Scientist: The target is the bacterial large ribosomal subunit protein uL18.

Its sequence is: MPATSSRQLRHRRLRKKVSGTAERPRLAIHFSGHHITAQVIDDHTGLTLASVHTTEEQFRKEKESRPNVVTSIKVGKLIAERGLAKKIKKIVFDRGGFNYHGKVKALADAARAAGFEF

The starting minibinder is: SRRRRLRRALRRARRLLRRLGRRPSDEDVDEVYDIIQEYADAVGVSARFLLRVFGGIPEIEGARDRRSLRRAARRDPDAIRRILRDMVEAALQ

Folding the sequences together gives this model.
């Protein structure tokens, strides 16, 4: 599967080393030009156990769905709340091809602050 | 607006960073707490939650008010500088 950008290539390499299970699923994030997606995935079954998309009404009503620090903190908090509601506490963080600083780090730190362990 | 409040909090953070000594005064720590409150308001979360996000050490992450932040800062004076820097850095992305 050919990659269309260097970020996609870096993401593919990192993903081979990061895998989630039912006991410790993978928190996968993606930043597009307009939105953030966060998913908690059991890679053994292929199931997404919890997710947050900034296309959801609460982000649209706030007029804040852009992939900035504000939205990143809110997404991190919310994905952890949703995961915990399903009794998911331990996760492995998959930064994808994104560098671990700035808003990516803020999303992860918010998820940890809201109760995810990693 | 929320964006204007965030920019104001970040300007305050950068300004304080430039003048912060090795041992922040209680007044400096109170200003850090006020900056955190403005930043948290702009994000739409509590100041307590933001301290957990940017705190870095248990004492800071457990702080709930100015008094508890002062206690944490006395134990690790460098933590206050790290919090301000991390808040600014997170916004640059």
């Amino acid at each position: 599967m050919p990659a269309t950008s260097s970020r996609q290539l870096r993401h593919r390499r990192l993903r081979k080393k990061v895998s989630g299970t039912a006991e410790r699923p993978r928190l996968a994030i993606h930043f597009s030009g307009h939105h953030i997606t966060a998913q908690v995935i059991d890679d053994h079954t292929g199931l997404t156990l919890a997710s947050v998309h900034t296309t959801e009404e609460q982000f649209r009503k706030e007029k804040e769905s852009r992939p900035n620090v504000v939205t990143s903190i809110k997404v991190g908090k919310l994905i952890a709340e949703r995961g915990l509601a399903k009794k998911i506490k331990k996760i492995v963080f998959d930064r994808g091809g994104f560098n671990y600083h700035g808003k990516v780090k803020a999303l992860a730190d918010a998820a940890r602050a809201a109760g995810f362990e990693f | 607006s929320r964006r204007r409040r965030l920019r104001r909090a970040l300007r305050r953070a950068r300004r304080l960073l430039r003048r912060l000594g090795r041992r922040p005064s209680d007044e400096d720590v109170d200003e850090v707490y006020d900056i955190i409150q403005e930043y948290a308001d702009a994000v739409g979360v509590s100041a307590r939650f933001l301290l957990r996000v940017f705190g870095g050490i248990p004492e800071i992450e457990g702080a709930r008010d100015r008094r508890s932040l002062r206690r944490a800062a006395r134990r690790d004076p460098d933590a206050i500088r790290r919090i301000l820097r991390d808040m600014v850095e997170a916004a640059l992305q």

Nothing here is measured: all structures and effects on binding are a model's predictions.

Would you expect the binder mutant F49→I to bind less well than the starting design, our incumbent?

Colleague: Yes, far weaker binding is predicted. F49, on the binder's third helix, lies against target K77, A110, A113 and A114, and with isoleucine the binder cannot be placed reliably. The small alanines probably leave a shallow surface that a broad ring covers better than a branched chain.

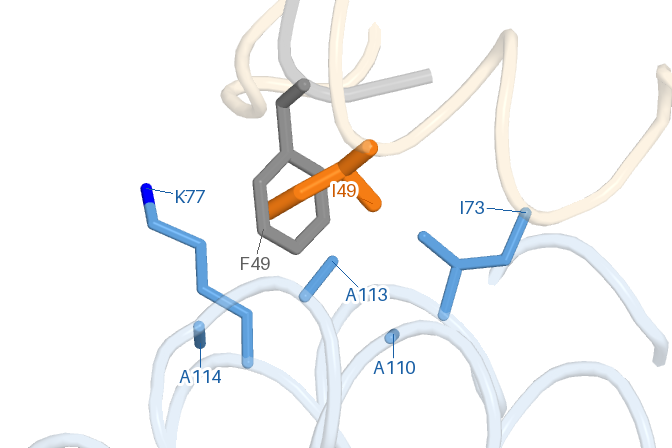
F49→I near target K77, A110, A113 and A114, with the old side chain gray, the new one orange and target residues blue. Throughout, dashed lines are the polar contacts of just the one model drawn; the text follows the consensus of the predictions, so the two can differ.

Scientist: What is the predicted effect of V43→G?

Colleague: Decline, and a steep one. V43, on the binder's second helix, rests on target V70 and I73, and the mutant has no dependable pose. Glycine removes that hydrophobic side chain and may also loosen the helix.

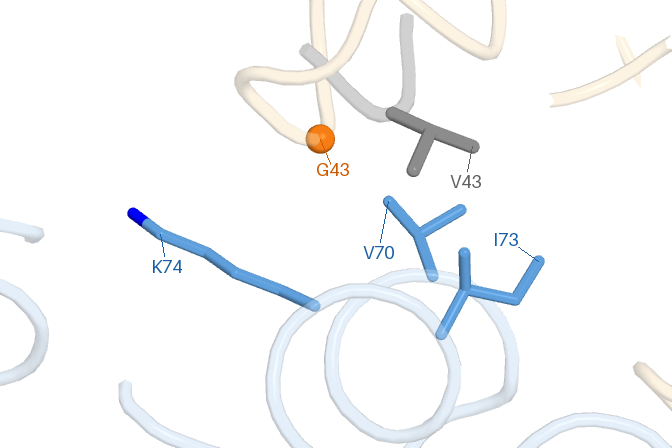
V43→G beside target V70, I73 and K74.

Scientist: Does Y39→M + R52→Y make the binder stick better?

Colleague: No, predicted binding is much worse. Binder Y39 only grazes target V69 and I73, whereas binder R52 leans on target A113 and hydrogen-bonds to its backbone. No convincing complex emerges after the swaps, and this pair alone cannot show which is responsible.

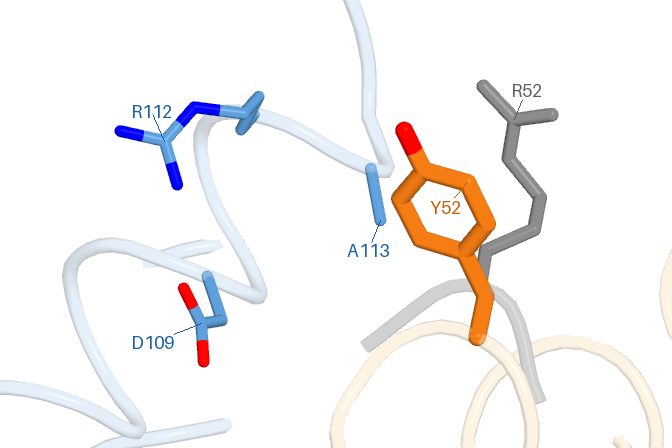
The R52→Y swap with target D109, R112 and A113.

Scientist: Would you call R2→K + A90→W a stronger or weaker binder?

Colleague: Far weaker, as modelled. Binder R2, on the first helix, hydrogen-bonds to the backbone of target E62 and touches E64. Binder A90, on the fifth helix, meets target V69. The mutant's placement is uncertain. Tryptophan may be too bulky, or lysine a poor substitute for arginine, but the effects are not separated.

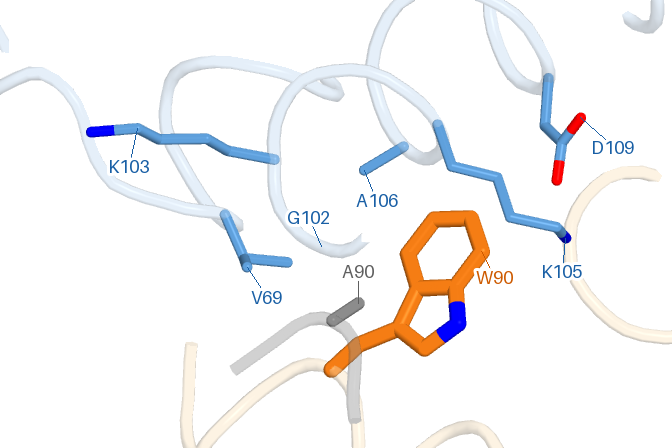
The A90→W swap near target V69, G102, K103 and A106.

Scientist: I need a binder at least as good as the incumbent. Does R2→L clear that bar?

Colleague: No, it is predicted to fall short. Leucine relieves a close approach between like charges at target K74, but it loses the contacts with E62 and E64 and finds no lasting replacement. Binder R3 also comes near the positive target R66. The lost hydrogen bond and new repulsion plausibly outweigh the relief.

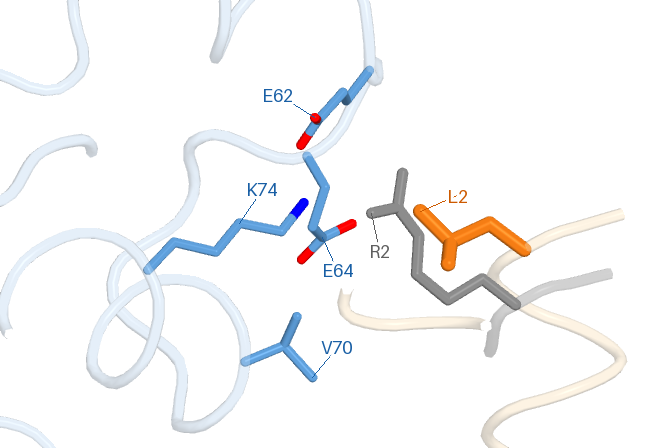
R2→L with target E62, E64, V70 and K74.

Scientist: Should I anticipate weaker binding from A90→E?

Colleague: Yes, much weaker binding is anticipated. Alanine offers target V69 a small nonpolar surface, and with glutamate no clear binding arrangement appears. A charged group may be costly beside that valine, where it could lose some of its surrounding water.

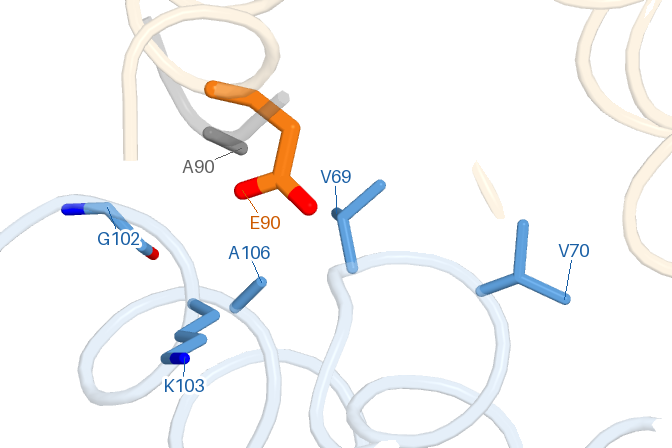
A90→E laid onto the earlier design's pose, near target V69, V70, G102 and K103.

Scientist: Give me a verdict on R52→Y by itself.

Colleague: Decline, predicted to be large. The binder again lacks a reliable pose, so this swap is damaging even without Y39→M. A stiff aromatic ring probably cannot reproduce the way flexible arginine reaches the backbone of target A113.

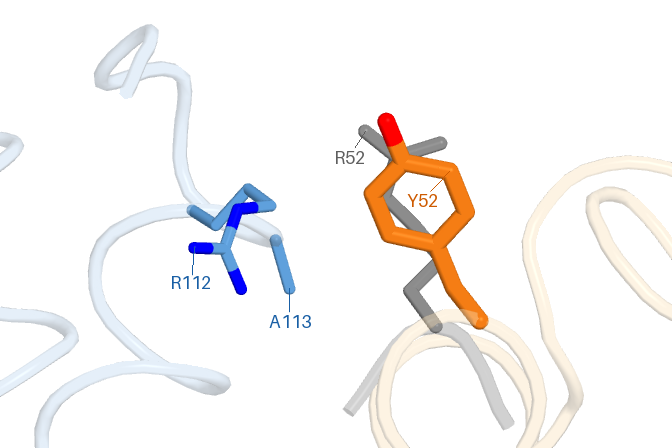
R52→Y laid onto the earlier design's pose, beside target R112 and A113.

Scientist: Does A90→D help the binder hold on?

Colleague: No, computed binding is worse. Aspartate keeps alanine's contact with target V69, adds a hydrogen bond to its backbone and touches target N68, but the binder sits in a different pose. The loss is milder than with glutamate, though both suggest that an acid suits this spot poorly. Extra local contacts need not improve the whole interface.

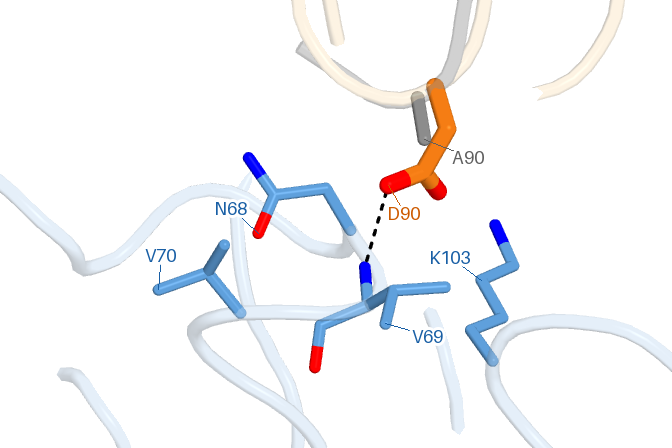
A90→D with the old binder laid onto the new pose, near target N68, V69, V70 and K103.

Scientist: Is the binder stronger or weaker with R52→E?

Colleague: Weaker by a wide margin in the prediction, with no trustworthy placement. Arginine can donate a hydrogen bond to a backbone carbonyl, as it presumably does at target A113. Charged glutamate cannot, and that oxygen may even repel it.

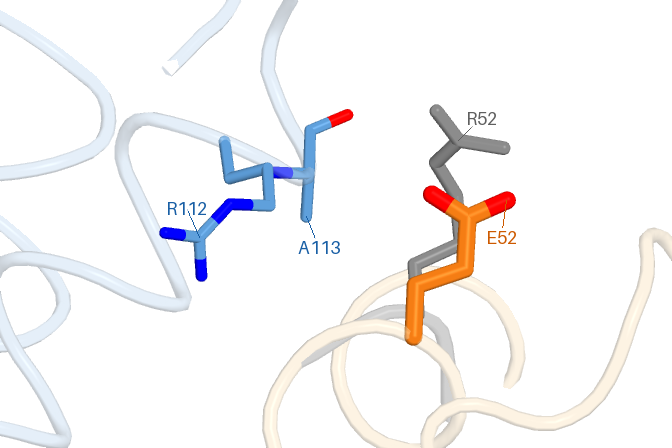
R52→E next to target R112 and A113.

Scientist: Does R52→A + V53→L at least match the incumbent?

Colleague: No, it is expected to fall far short. Alanine removes the side chain that bonds to target A113, while leucine enlarges binder V53, which fits against target D109 and A110. Either change could explain why the modelled complex becomes unreliable.

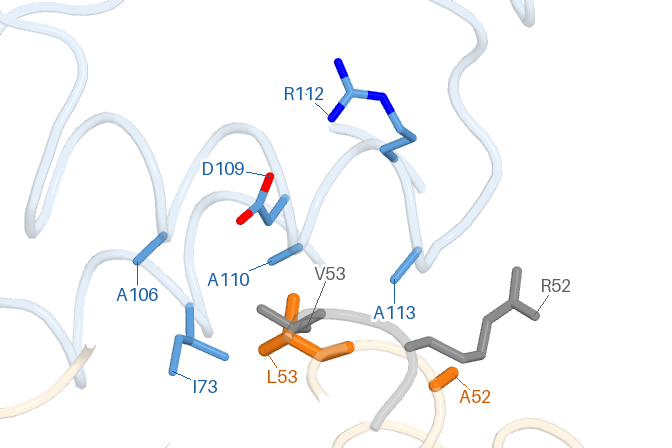
R52→A + V53→L with target I73, D109, A110 and A113.

Scientist: Would you expect V53→L + Q93→R to bind less well?

Colleague: Yes, a large drop is expected, and the pose is unresolved. Q93, the binder's last residue, touches target G102 and K103, so arginine could bring like charges together. Both mutants containing V53→L fare badly, which makes crowding there plausible, but neither isolates that swap.

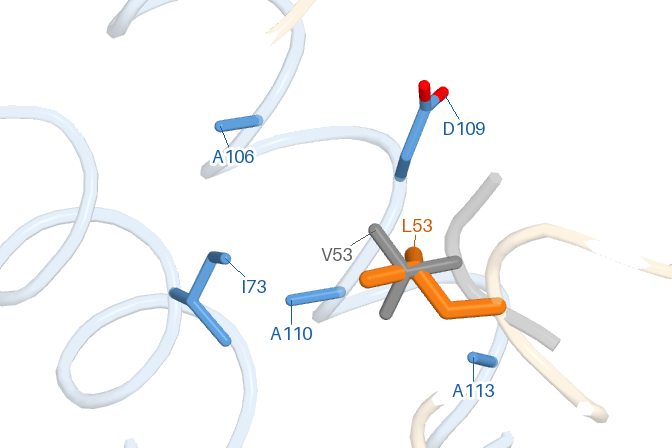
The V53→L swap among target I73, A106, D109 and A110.

Scientist: How would you sum up R2→N + F49→D?

Colleague: Decline, a severe one by prediction, with no credible docking. Asparagine may be too short to reach target E62, and aspartate puts a charge where the binder's ring covers target A110, A113 and A114. Target K77 is a possible partner for an acid, but its presence does not rescue this pair.

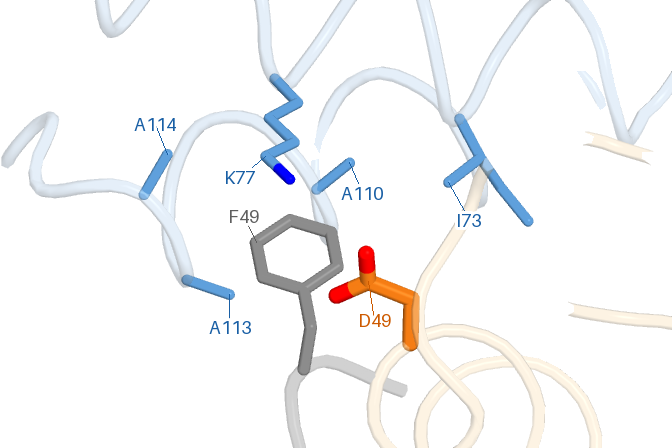
The F49→D swap facing target K77, A110, A113 and A114.

Scientist: Does V43→L + E89→R improve the grip on the target?

Colleague: No, modelled binding is far worse, and the binder's position is in doubt. Leucine changes the shape presented to target V70 and I73. Binder E89 only brushes target G102, but reversing its charge could matter near the target's lysines. Neither swap can be blamed alone.

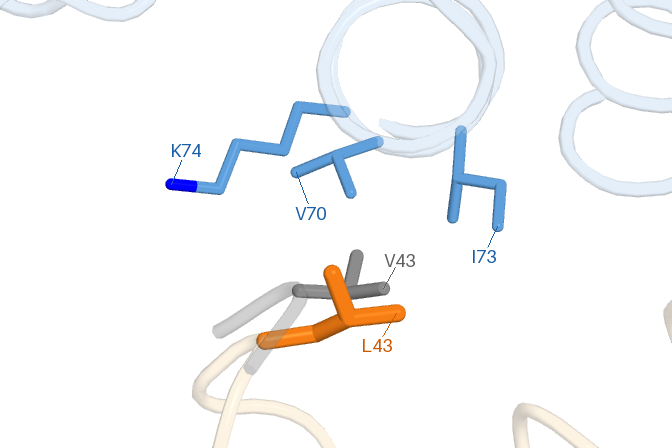
The V43→L swap beside target V70, I73 and K74.

Scientist: With V43→I + A90→L, is the result stronger or weaker?

Colleague: Neither; predicted binding is comparable, so the incumbent stays. Binder I43 keeps target V70, loses I73 and makes a backbone hydrogen bond to target K74. Binder L90 touches target G102 instead of V69. These larger nonpolar residues seem tolerated together, although a gain from one could hide a loss from the other.

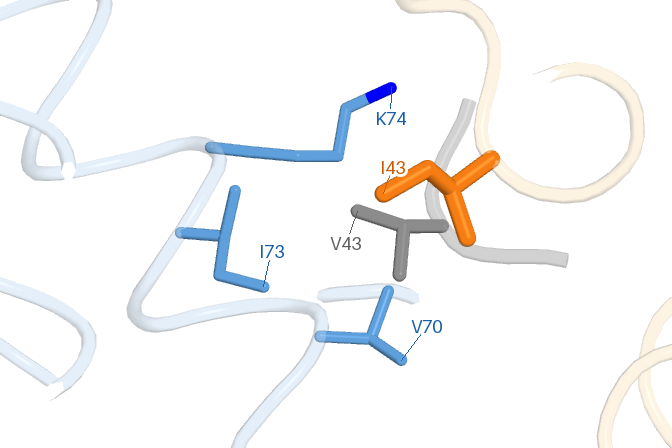
The V43→I swap with target V70, I73 and K74.

Scientist: Is V45→L + I57→A at least as good as the incumbent?

Colleague: Yes, it is predicted to surpass it, and both swaps carry forward in the new incumbent. Both sit in binder loops. V45 only skims target I73 and K77, while L45 settles against K77, probably because its longer side chain reaches the lysine's hydrocarbon stem. Binder V43 also gains a backbone hydrogen bond to target K74, and binder L50 now meets target I73. Position 57 has no persistent target contact before or after. The contacts point toward L45, but I57→A could contribute indirectly.

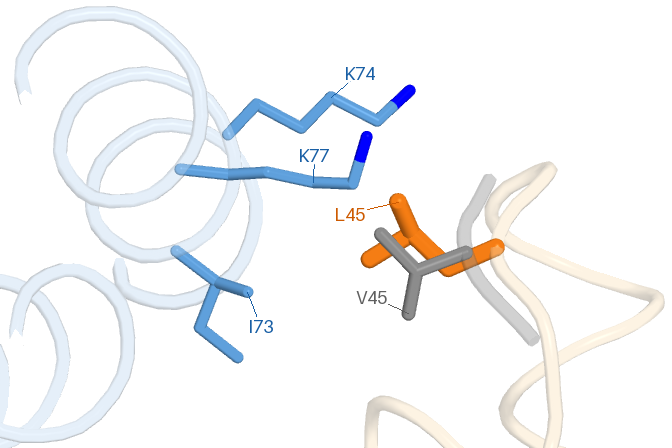
The V45→L swap near target I73, K74 and K77.

Scientist: Would you anticipate weaker binding if I83→A is added to that incumbent?

Colleague: Yes, weaker binding is predicted, so the swap is dropped. Neither residue at this position on the binder's fifth helix holds a contact with the target, and binder R2 even gains a salt bridge to target E64. The contacts don't explain the loss; perhaps isoleucine supports the binder's own fold.

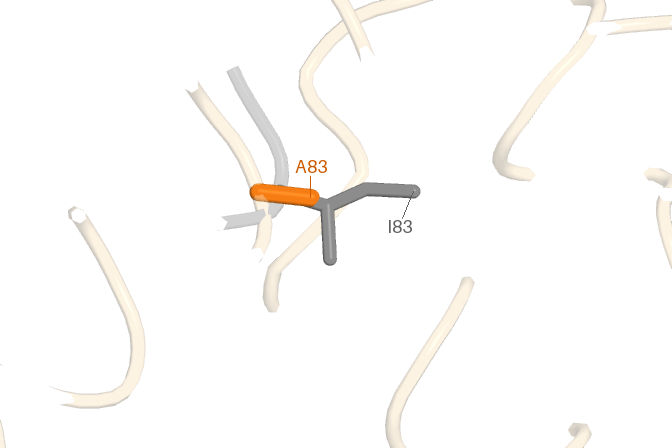
I83→A, with no target residue close enough to be drawn.

Scientist: What verdict describes the effect of D86→N?

Colleague: Improvement, according to the prediction, and this mutant becomes the incumbent. D86, on the binder's fifth helix, forms a salt bridge with target K105 but also lies near the negative target D109. Neutral asparagine is similar in size and makes only glancing contact with K105. Removing the repulsion appears to be worth more than keeping the salt bridge.

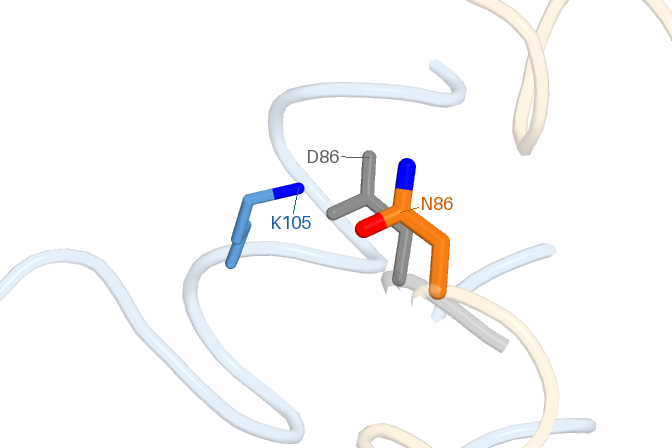
D86→N beside target K105.

Scientist: Does R52→L make this incumbent stick better?

Colleague: No, predicted binding gets worse, and arginine stays. Leucine still rests on target A113 but loses the hydrogen bond to its backbone. Together with the tyrosine and glutamate mutants, this suggests that the position needs arginine's reach and hydrogen bonding as well as its nonpolar contact.

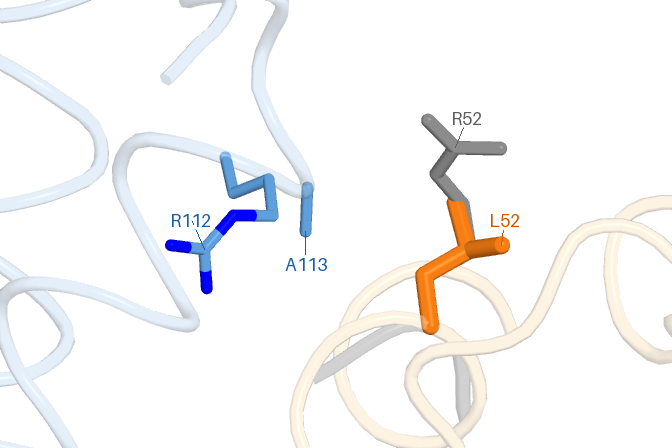
R52→L alongside target R112 and A113.

Scientist: Which design is best overall?

Colleague: The one carrying V45→L + I57→A + D86→N. It is predicted to bind far better than the starting design, and its interface is modelled with confidence.

Its sequence is: SRRRRLRRALRRARRLLRRLGRRPSDEDVDEVYDIIQEYADAVGLSARFLLRVFGGAPEIEGARDRRSLRRAARRDPDAIRRILRNMVEAALQ

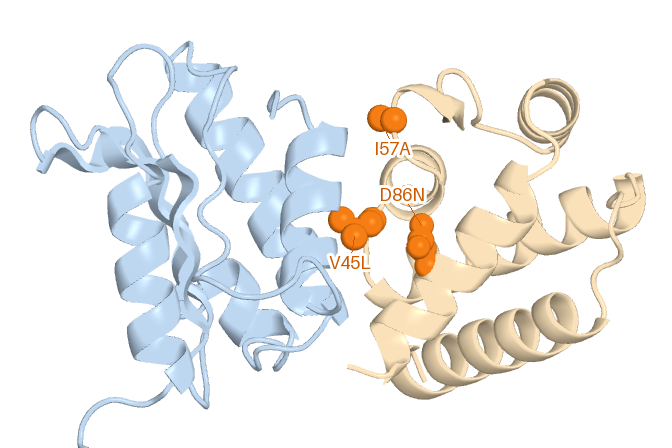
The whole final complex, with the target pale blue, the binder pale orange and side chains that differ from the start as orange spheres.

Scientist: So what does this target want from a binder?

Colleague: The predictions favor well-fitted nonpolar side chains across its helical face. Binder F49 covers target K77, A110, A113 and A114, and its ring is preferred over isoleucine. Binder L50, V53 and F54 gather around target I73, with V53 also meeting D109 and A110. Binder V43 lies on target V70 and bonds through its backbone to K74, which is also where binder L45 rests in the final complex. Leucine at 45 is favored together with alanine at 57.

Around that patch, they favor arginine at binder 52 for the backbone of target A113, and neutral asparagine over aspartate at binder 86. Binder A90 suits target V69, with leucine tolerated alongside V43→I, and binder Q93 touches target G102. Binder R2 and I83 are worth keeping, although neither is among the final interface contacts.

They disfavor glycine at binder 43, acids at 90, and tyrosine, glutamate or leucine at 52. Leucine at 43 or 53, aspartate at 49 and tryptophan at 90 also look risky, though that evidence comes only from paired swaps.